The target is a GIY-YIG nuclease family protein from Clostridium, possibly a single domain of it.

Target sequence: MNIKSYFFNVNTFTEKLIEENLSEFVEYSLEILPEFNGVYFIYKKDTEDLMFIGSTSGSGNLKNKLLESIMPEYVSETFKNKVMEDVFKTTSWVENEIGEENKNIEYIGKVIEYIKSNYKLKFLLLPNEVEENEVLLVEKACISLKKPIYNVP

Starting minibinder: QDVEEILEFLIFVIFFNEENPELKKIAFRTYFSFLKIQEELNDGEDEEELEEKLEDILEDFLEQVAEVIEEEQ

The two are predicted to dock like this:
């Protein structure tokens, strides 16, 4: 058995999983986000470019995982940081000298409003029986196949 | 190869179309085993060892499916 030709078949399975089970576009709205395990795909609204792929690994809940990208207290959240770098031309936000905290709060508020206004979502829902490390494997396979702009180092 | 294509088709049909929960579990486990092998190959693991693991995964899949079918008879 040739290992490299077999990888073509594995990639075909992952591609069909995406084709058959990827949702329609969903607004970045927390009231309608699913509470199931899965992989989320984040697209830019204007270009429909695929920007980021992540998953519920570690939380088991897409709604809770996506909340991190739009809540100020999650300053190290990966997607939010990529938006800051791409759109706002900063590598991160850092607490500044005394008197600068209000500027940081206002700044992160602008980033969050940009995310809500300029990105849209699709979901690949997985059964709840799927374990955390298995969800991560699917996420990695999706990233490898689709090469989202923010996931490439 | 024809055998690999038949097995891929069976795993795909079971994974996406089968209502039998035992067969679906077998298909899920097999797919995840394939994903793990893909990650190991990308990490530079020995291709000959990975080919042996793939053969074992396929043999286990066929055996498990056959057992479920026999139990339903």
């Amino acid at each position: 058995m040739n290992i490299k030709s077999y990888f073509f078949n594995v990639n075909t399975f992952t591609e069909k999983l995406i084709e058959e089970n990827l949702s329609e576009f969903v607004e970045y709205s927390l009231e309608i986000l699913p509470e199931f395990n899965g992989v989320y795909f984040i697209y830019k609204k204007d270009t429909e470019d695929l920007m980021f792929i992540g998953s519920t690994s570690g939380s088991g809940n897409l709604k809770n995982k996506l909340l991190e990208s739009i809540m100020p207290e999650y300053v190290s959240e990966t997607f939010k940081n990529k938006v800051m770098e791409d759109v706002f031309k900063t590598t991160s936000w850092v607490e500044n000298e005394i008197g600068e905290e209000n500027k940081n709060i206002e700044y992160i508020g602008k980033v969050i409003e940009y995310i809500k206004s300029n990105y849209k979502l699709k979901f690949l829902l997985l059964p709840n029986e799927v374990e955390e490390n298995e969800v991560l494997l699917v996420e990695k396979a999706c990233i490898s196949l689709k090469k989202p702009i923010y996931n490439v180092p | 190869q024809d055998v690999e294509e038949i097995l891929e088709f069976l795993i795909f049909v079971i994974f996406f179309n089968e209502e039998n929960p035992e067969l679906k579990k077998i298909a899920f486990r097999t797919y995840f085993s394939f994903l793990k092998i893909q990650e190991e190959l990308n990490d530079g693991e020995d291709e000959e060892e990975l080919e042996e693991k793939l053969e074992d995964i396929l043999e286990d899949f066929l055996e498990q499916v056959a057992e479920v079918i026999e139990e339903e008879q």

All structures and outcomes here are computed predictions, with no experimental check.

## Candidate 1

Which binds the target more strongly, E8M+E39L+L54E or its parent sequence, the starting minibinder? The parent is predicted to. In the parent, Glu8 touches target Asn9, Glu39 forms a salt bridge with target Lys140, and Leu54 rests against target Met1 and Tyr6. The candidate cannot be placed reliably. Losing the bridge or burying a charge at 54 might be responsible.

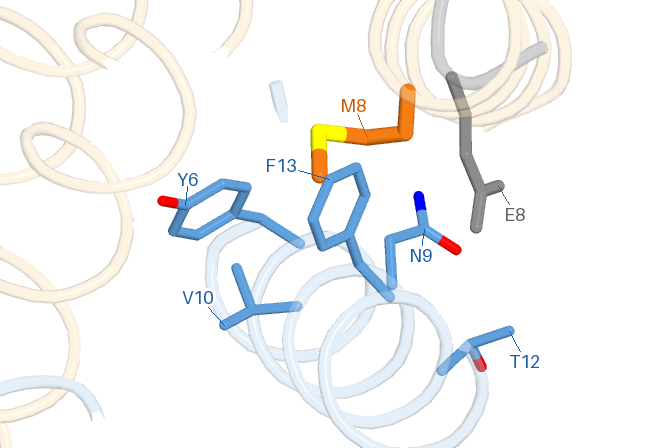
E8M near target Tyr6, Asn9 and Phe13, with the old side chain gray, the new one orange and target residues blue. Only one of the repeated predictions is pictured each time, with dashes for its possible hydrogen bonds; only those that persist from model to model count as bonds in the text.

## Candidate 2

Is it true that F12I would impair recognition of the target? No, predicted recognition stays steady. In binder helix 1, Phe12 meets target Phe13 and Lys16, while Ile12 keeps only Phe13. Binder Gln38 also loses its hydrogen bond to target Asn11. An aromatic ring at 12 seems dispensable, but the parent sequence stays.

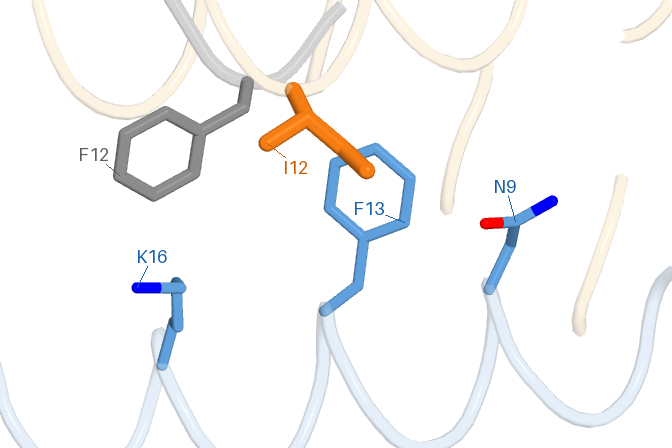
F12I beside target Asn9, Phe13 and Lys16.

## Candidate 3

Does F15L+F34Y+L50V strengthen the binder's hold? No, predicted binding weakens. The parent's Phe15 leans on target Leu17, Phe34 covers target Tyr6 and Val10, and Leu50 grazes target Ile3. No dependable complex emerges for the candidate. Smaller side chains or an added hydroxyl could spoil these hydrophobic contacts, but the effects cannot be separated.

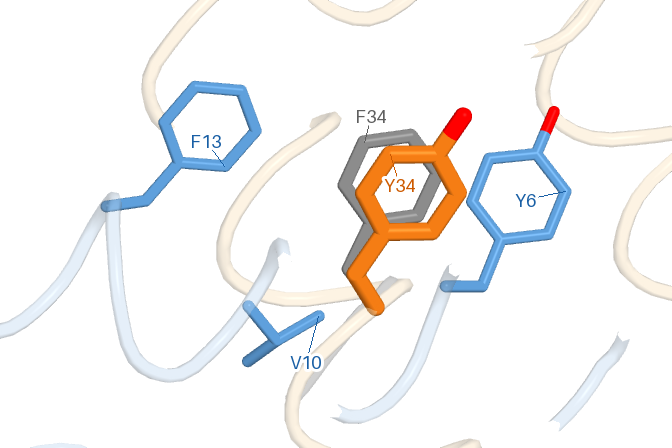
F34Y beside target Tyr6, Val10 and Phe13.

## Candidate 4

Is L41K worth pursuing for binding? No, the prediction is essentially unchanged, so it is set aside. Leu41, in binder helix 2, sits against target Ile3 and Phe7. Lys41 only brushes them, and binder Gln38's hydrogen bond disappears. This site may be exposed enough to accommodate a charge.

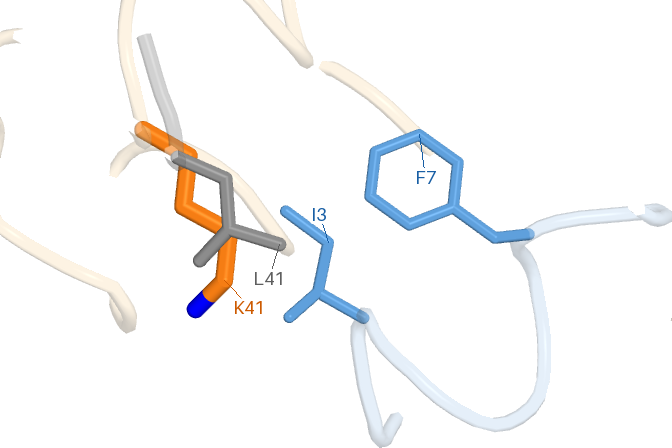
L41K beside target Ile3 and Phe7.

## Candidate 5

How does F12W+F32E+L54V rank against the parent sequence? The parent appears stronger in the prediction, and the candidate's placement is uncertain. Binder Phe32 had covered target Val130, Glu134 and Val138, so a glutamate there could both lose hydrophobic contact and repel Glu134. The bulkier Trp12 and branched Val54 may contribute too.

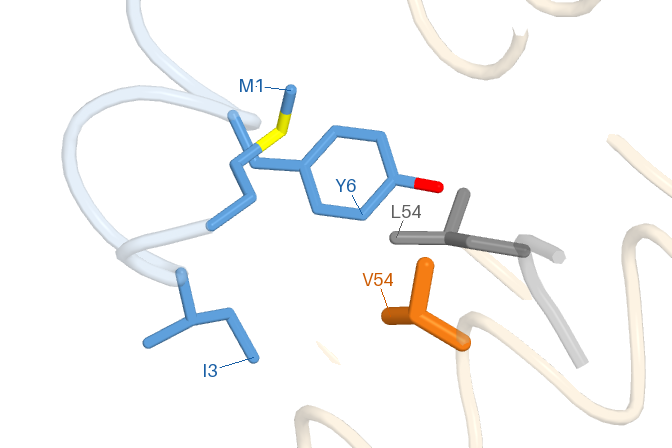
L54V near target Met1, Ile3 and Tyr6.

## Candidate 6

Would E4K impair recognition? No, computed recognition holds level, and the mutation is not kept. Glu4, early in binder helix 1, touches target Met1. Lys4 has no lasting partner, while binder Glu39 picks up target Leu137. The tolerated charge reversal suggests a peripheral position.

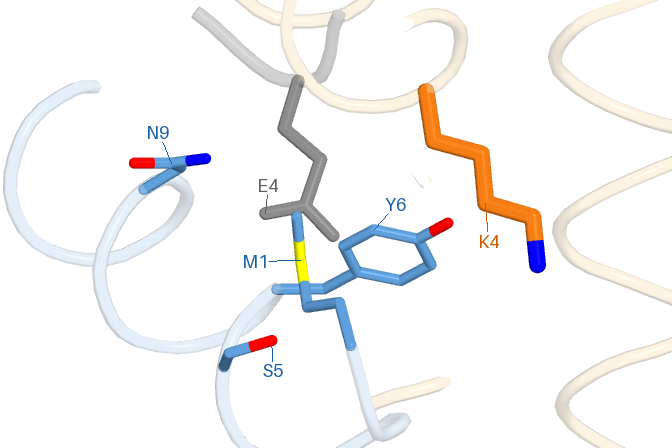
E4K near target Met1, Ser5, Tyr6 and Asn9.

## Candidate 7

Does L50M+E51L tighten the hold on the target? No, predicted binding stays roughly where it was, as does the parent sequence. In binder helix 3, Met50 gives up Leu50's faint contact with target Ile3, and Leu51 keeps Ile3 but loses Glu51's contact with target Met1. Binder Glu4 gains a hydrogen bond to the Met1 backbone as Gln38 loses its own, so the changes may cancel.

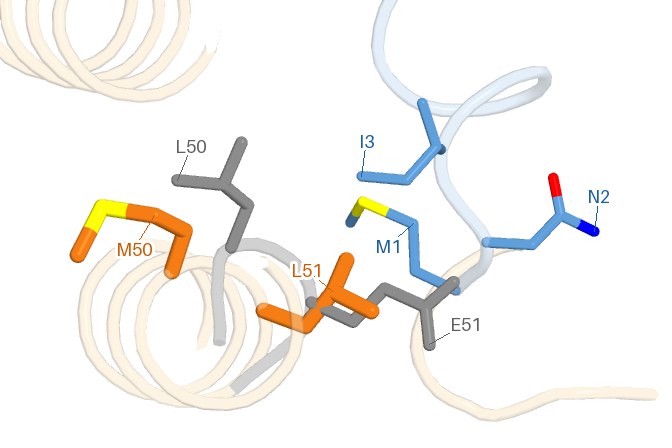
L50M+E51L near target Met1, Asn2 and Ile3.

## Candidate 8

Is F34W worth pursuing? No, it is predicted to bind worse. Binder Phe34 fits against target Tyr6 and Val10, whereas the tryptophan version finds no convincing placement. Tyrosine here also belonged to a weaker candidate, suggesting little room for anything larger than phenylalanine.

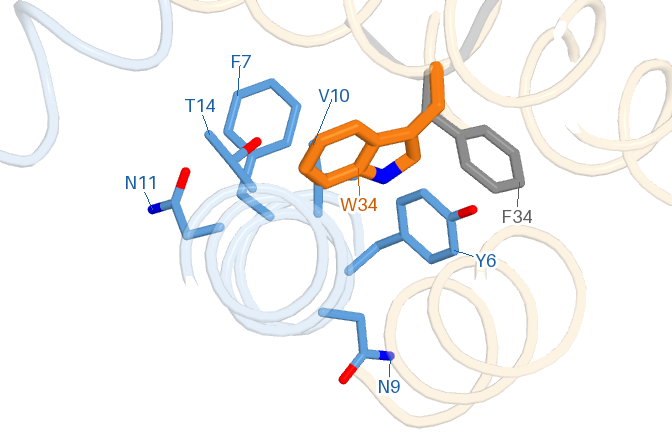
F34W laid onto the parent's pose, near target Tyr6, Phe7, Val10 and Asn11.

## Candidate 9

Which binds more strongly, F28A+L35A+Q38V or the parent sequence? The parent, by a wide predicted margin. Along its helix 2, Phe28 meets target Pro127, Leu35 meets target Leu137 and Val138, and Gln38 lies against target Phe7 while hydrogen bonding to Asn11. The candidate has no trustworthy bound arrangement, probably because so much of this face is pared away together.

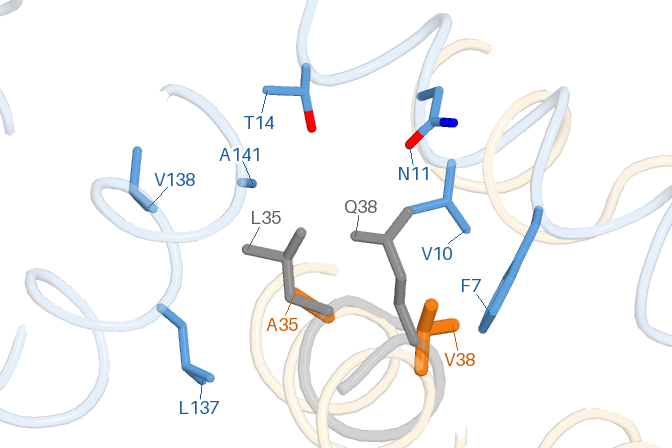
L35A+Q38V laid onto the parent's pose, near target Phe7, Asn11, Leu137 and Val138.

## Candidate 10

Is it true that F12I+L54A would impair recognition? No, predicted recognition improves, and this becomes the parent sequence. Ile12 touches target Thr12 and Phe13, and Ala54 keeps target Tyr6 while releasing Met1. Binder Phe28, Ile37 and Leu58 newly reach target Phe13, Phe7 and Tyr6 respectively, although Gln38's hydrogen bond goes. Since F12I alone was neutral, L54A seems to matter, by itself or in partnership. A small side chain may let the helices settle closer to the target.

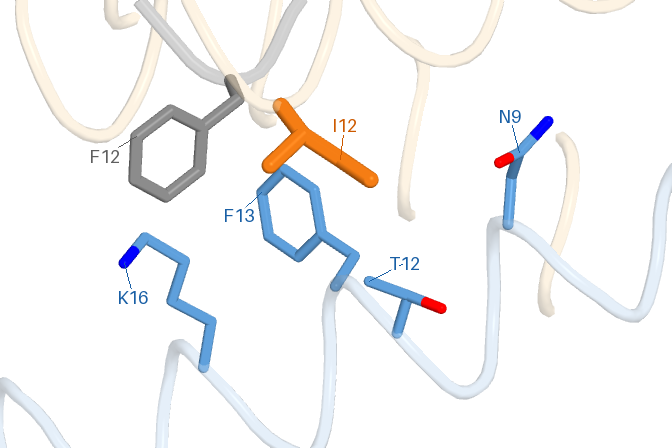
F12I near target Asn9, Thr12, Phe13 and Lys16.

## Candidate 11

Does Y31I strengthen the binder's hold? No, predicted binding becomes far weaker. Tyr31, in binder helix 2, lies against target Phe13 and Thr14 and hydrogen bonds to Thr14. With isoleucine, the complex is no longer reliably modelled. The shorter side chain offers neither ring nor hydroxyl, and either loss could matter.

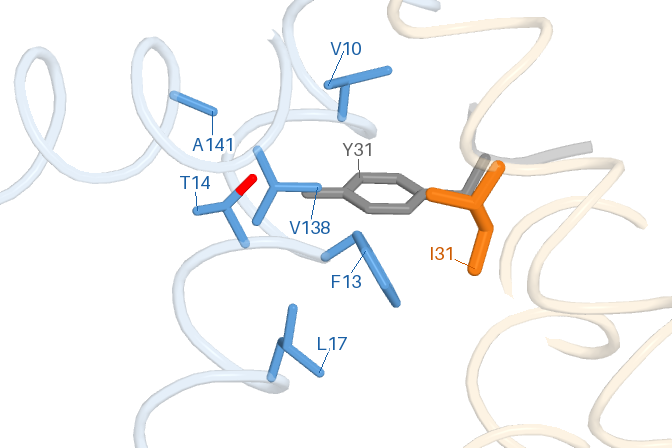
Y31I near target Val10, Phe13, Thr14 and Leu17.

## Candidate 12

Is E8M worth pursuing on its own? Yes, it is predicted to bind far better and becomes the parent sequence. Binder Met8 touches target Tyr6 and Asn9 as Glu8 did, without the hydrogen bond to Asn9. Binder Glu4 gains a hydrogen bond to the target's Met1 backbone, Glu5 reaches Met1, and Gln38 regains its bond to target Asn11. A flexible, uncharged side chain probably suits the Tyr6 ring better. In candidate 1, the accompanying mutations or the different parent may have hidden this benefit.

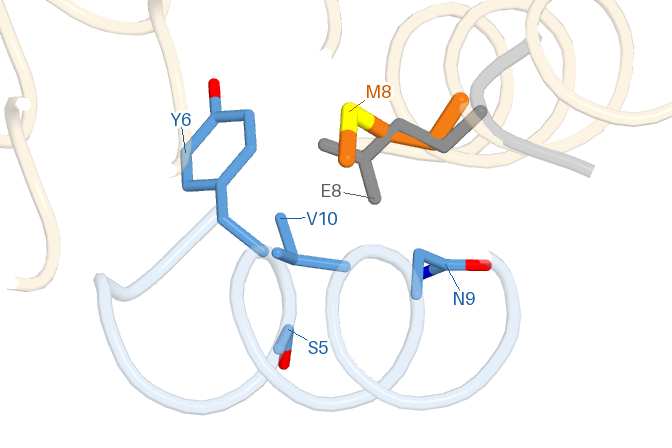
E8M beside target Ser5, Tyr6, Asn9 and Val10.

## Candidate 13

How does Q1P+E51L+A54V rank against the parent sequence? The parent is predicted to bind more strongly. Pro1 loses Gln1's contact with target Met1. Leu51 still touches target Ile3 but gives up Glu51's contact with Asn2 and hydrogen bond to the Ile3 backbone. Val54 keeps target Tyr6, yet binder Tyr31, Ile37 and Leu50 each lose contact with part of the same target helix. Extra bulk at 54 may push it away, though no mutation is isolated.

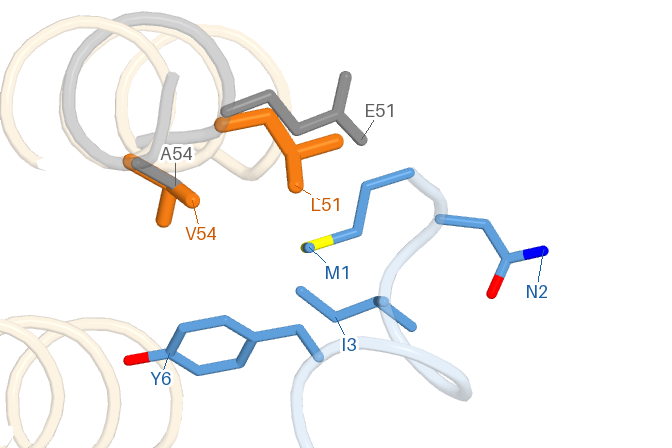
E51L+A54V near target Met1, Asn2, Ile3 and Tyr6.

## Candidate 14

Would Q1Y+M8I+F16I impair recognition? Yes, severely, according to the prediction. In the parent, Gln1 touches target Met1, Met8 meets target Tyr6 and Asn9, and Phe16 spans target Phe13, Lys16 and Leu17. The candidate cannot be positioned with confidence. Branched isoleucines may lack the reach of methionine and phenylalanine, and Tyr1's part is unknown.

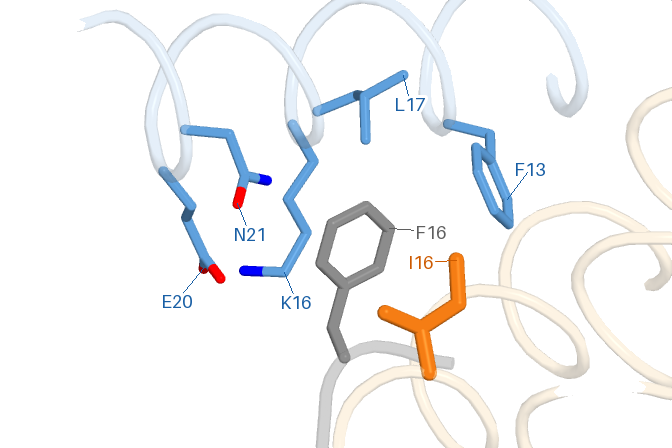
F16I laid onto the parent's pose, near target Phe13, Lys16, Leu17 and Glu20.

## Candidate 15

Does I57V strengthen the hold on the target? No, predicted binding is about the same, and the parent sequence stays. Neither side chain at this spot in binder helix 3 makes a persistent target contact, which probably explains the indifference.

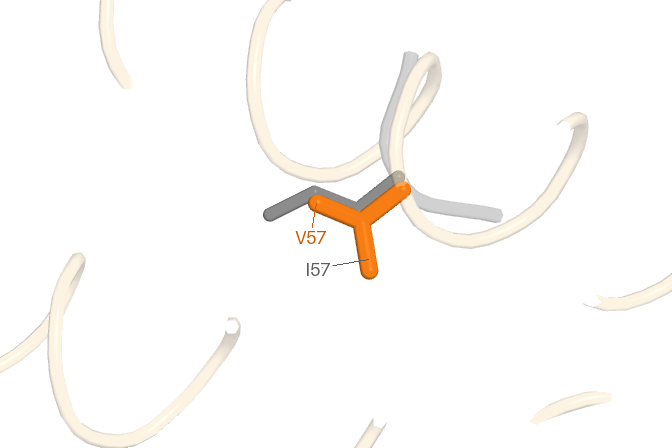
I57V, with no target residue close enough to draw.

## Candidate 16

Is F32L+E39D+L41Y worth pursuing? Yes, it is predicted to bind better and becomes the parent sequence. Leu32 keeps target Val130 and Glu134 but releases Val138. Asp39 preserves the salt bridge to target Lys140 and adds Leu137, while Tyr41 takes over Leu41's contacts with target Ile3 and Phe7. Binder Ile12 now reaches target Lys16, and Phe28 and Tyr31 reach target Leu17. The overall fit may be snugger, but no single mutation can take the credit.

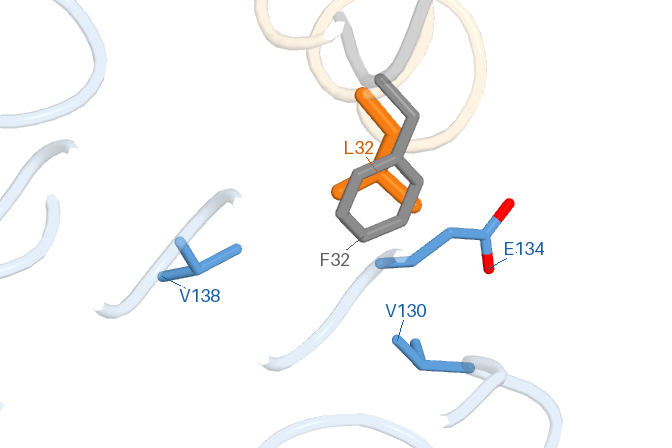
F32L beside target Val130, Glu134 and Val138.

## Candidate 17

Which binds more strongly, R29T+L35I+E51A or the parent sequence? The prediction favors the parent. Thr29 loses Arg29's salt bridge with target Glu134. Ile35 keeps target Leu137 but trades Leu35's contacts with Val10 and Val138 for Ala141. Ala51 touches target Met1 instead of Asn2 and Ile3, losing Glu51's backbone hydrogen bond. The missing polar links and the shifted fit at 35 could each contribute.

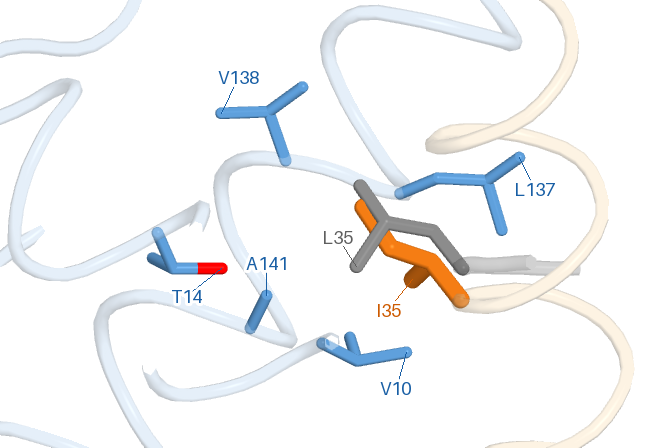
L35I near target Val10, Leu137, Val138 and Ala141.

## What this target wants

The best design is candidate 16, which carries E8M+F12I+F32L+E39D+L41Y+L54A and is predicted to bind far better than the start.

Final sequence: QDVEEILMFLIIVIFFNEENPELKKIAFRTYLSFLKIQDEYNDGEDEEELEEKAEDILEDFLEQVAEVIEEEQ

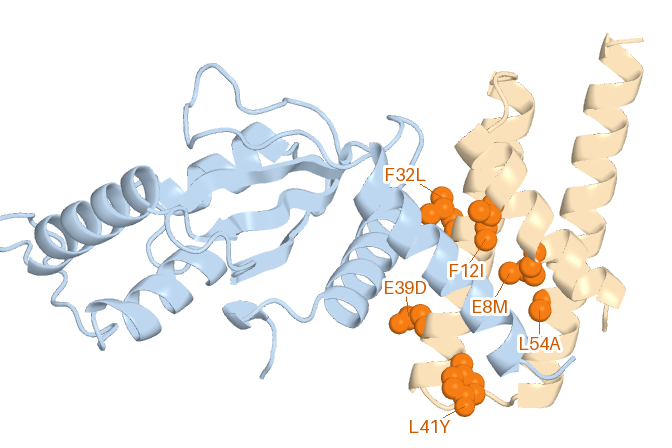
The final complex, with the target pale blue, the binder pale orange and side chains that differ from the start as orange spheres.

The predictions favor a largely hydrophobic face along the target's first helix. The clearest preferences are binder Met8 against target Tyr6 and Asn9, Tyr31 against target Phe13 with a hydrogen bond to Thr14, and Phe34 over target Tyr6 and Val10. A small residue at binder position 54 also appears to suit Tyr6.

With less direct evidence, they favor keeping binder Phe15, Phe16 and Phe28 around target Phe13 and Leu17, Leu32 by target Val130, and Leu35 by target Leu137 and Val138. Polar partners complete the face: binder Arg29 for target Glu134, an acid at 39 for target Lys140, and Glu51 for the target's Ile3 backbone. Binder positions 4, 12, 41 and 57 tolerate the single substitutions tried.

The predictions argue against isoleucine at binder position 31 and a larger ring at 34. On evidence from combined mutations only, they also discourage an acid at 32, glutamate or valine at 54, and trimming several of helix 2's contact residues at once.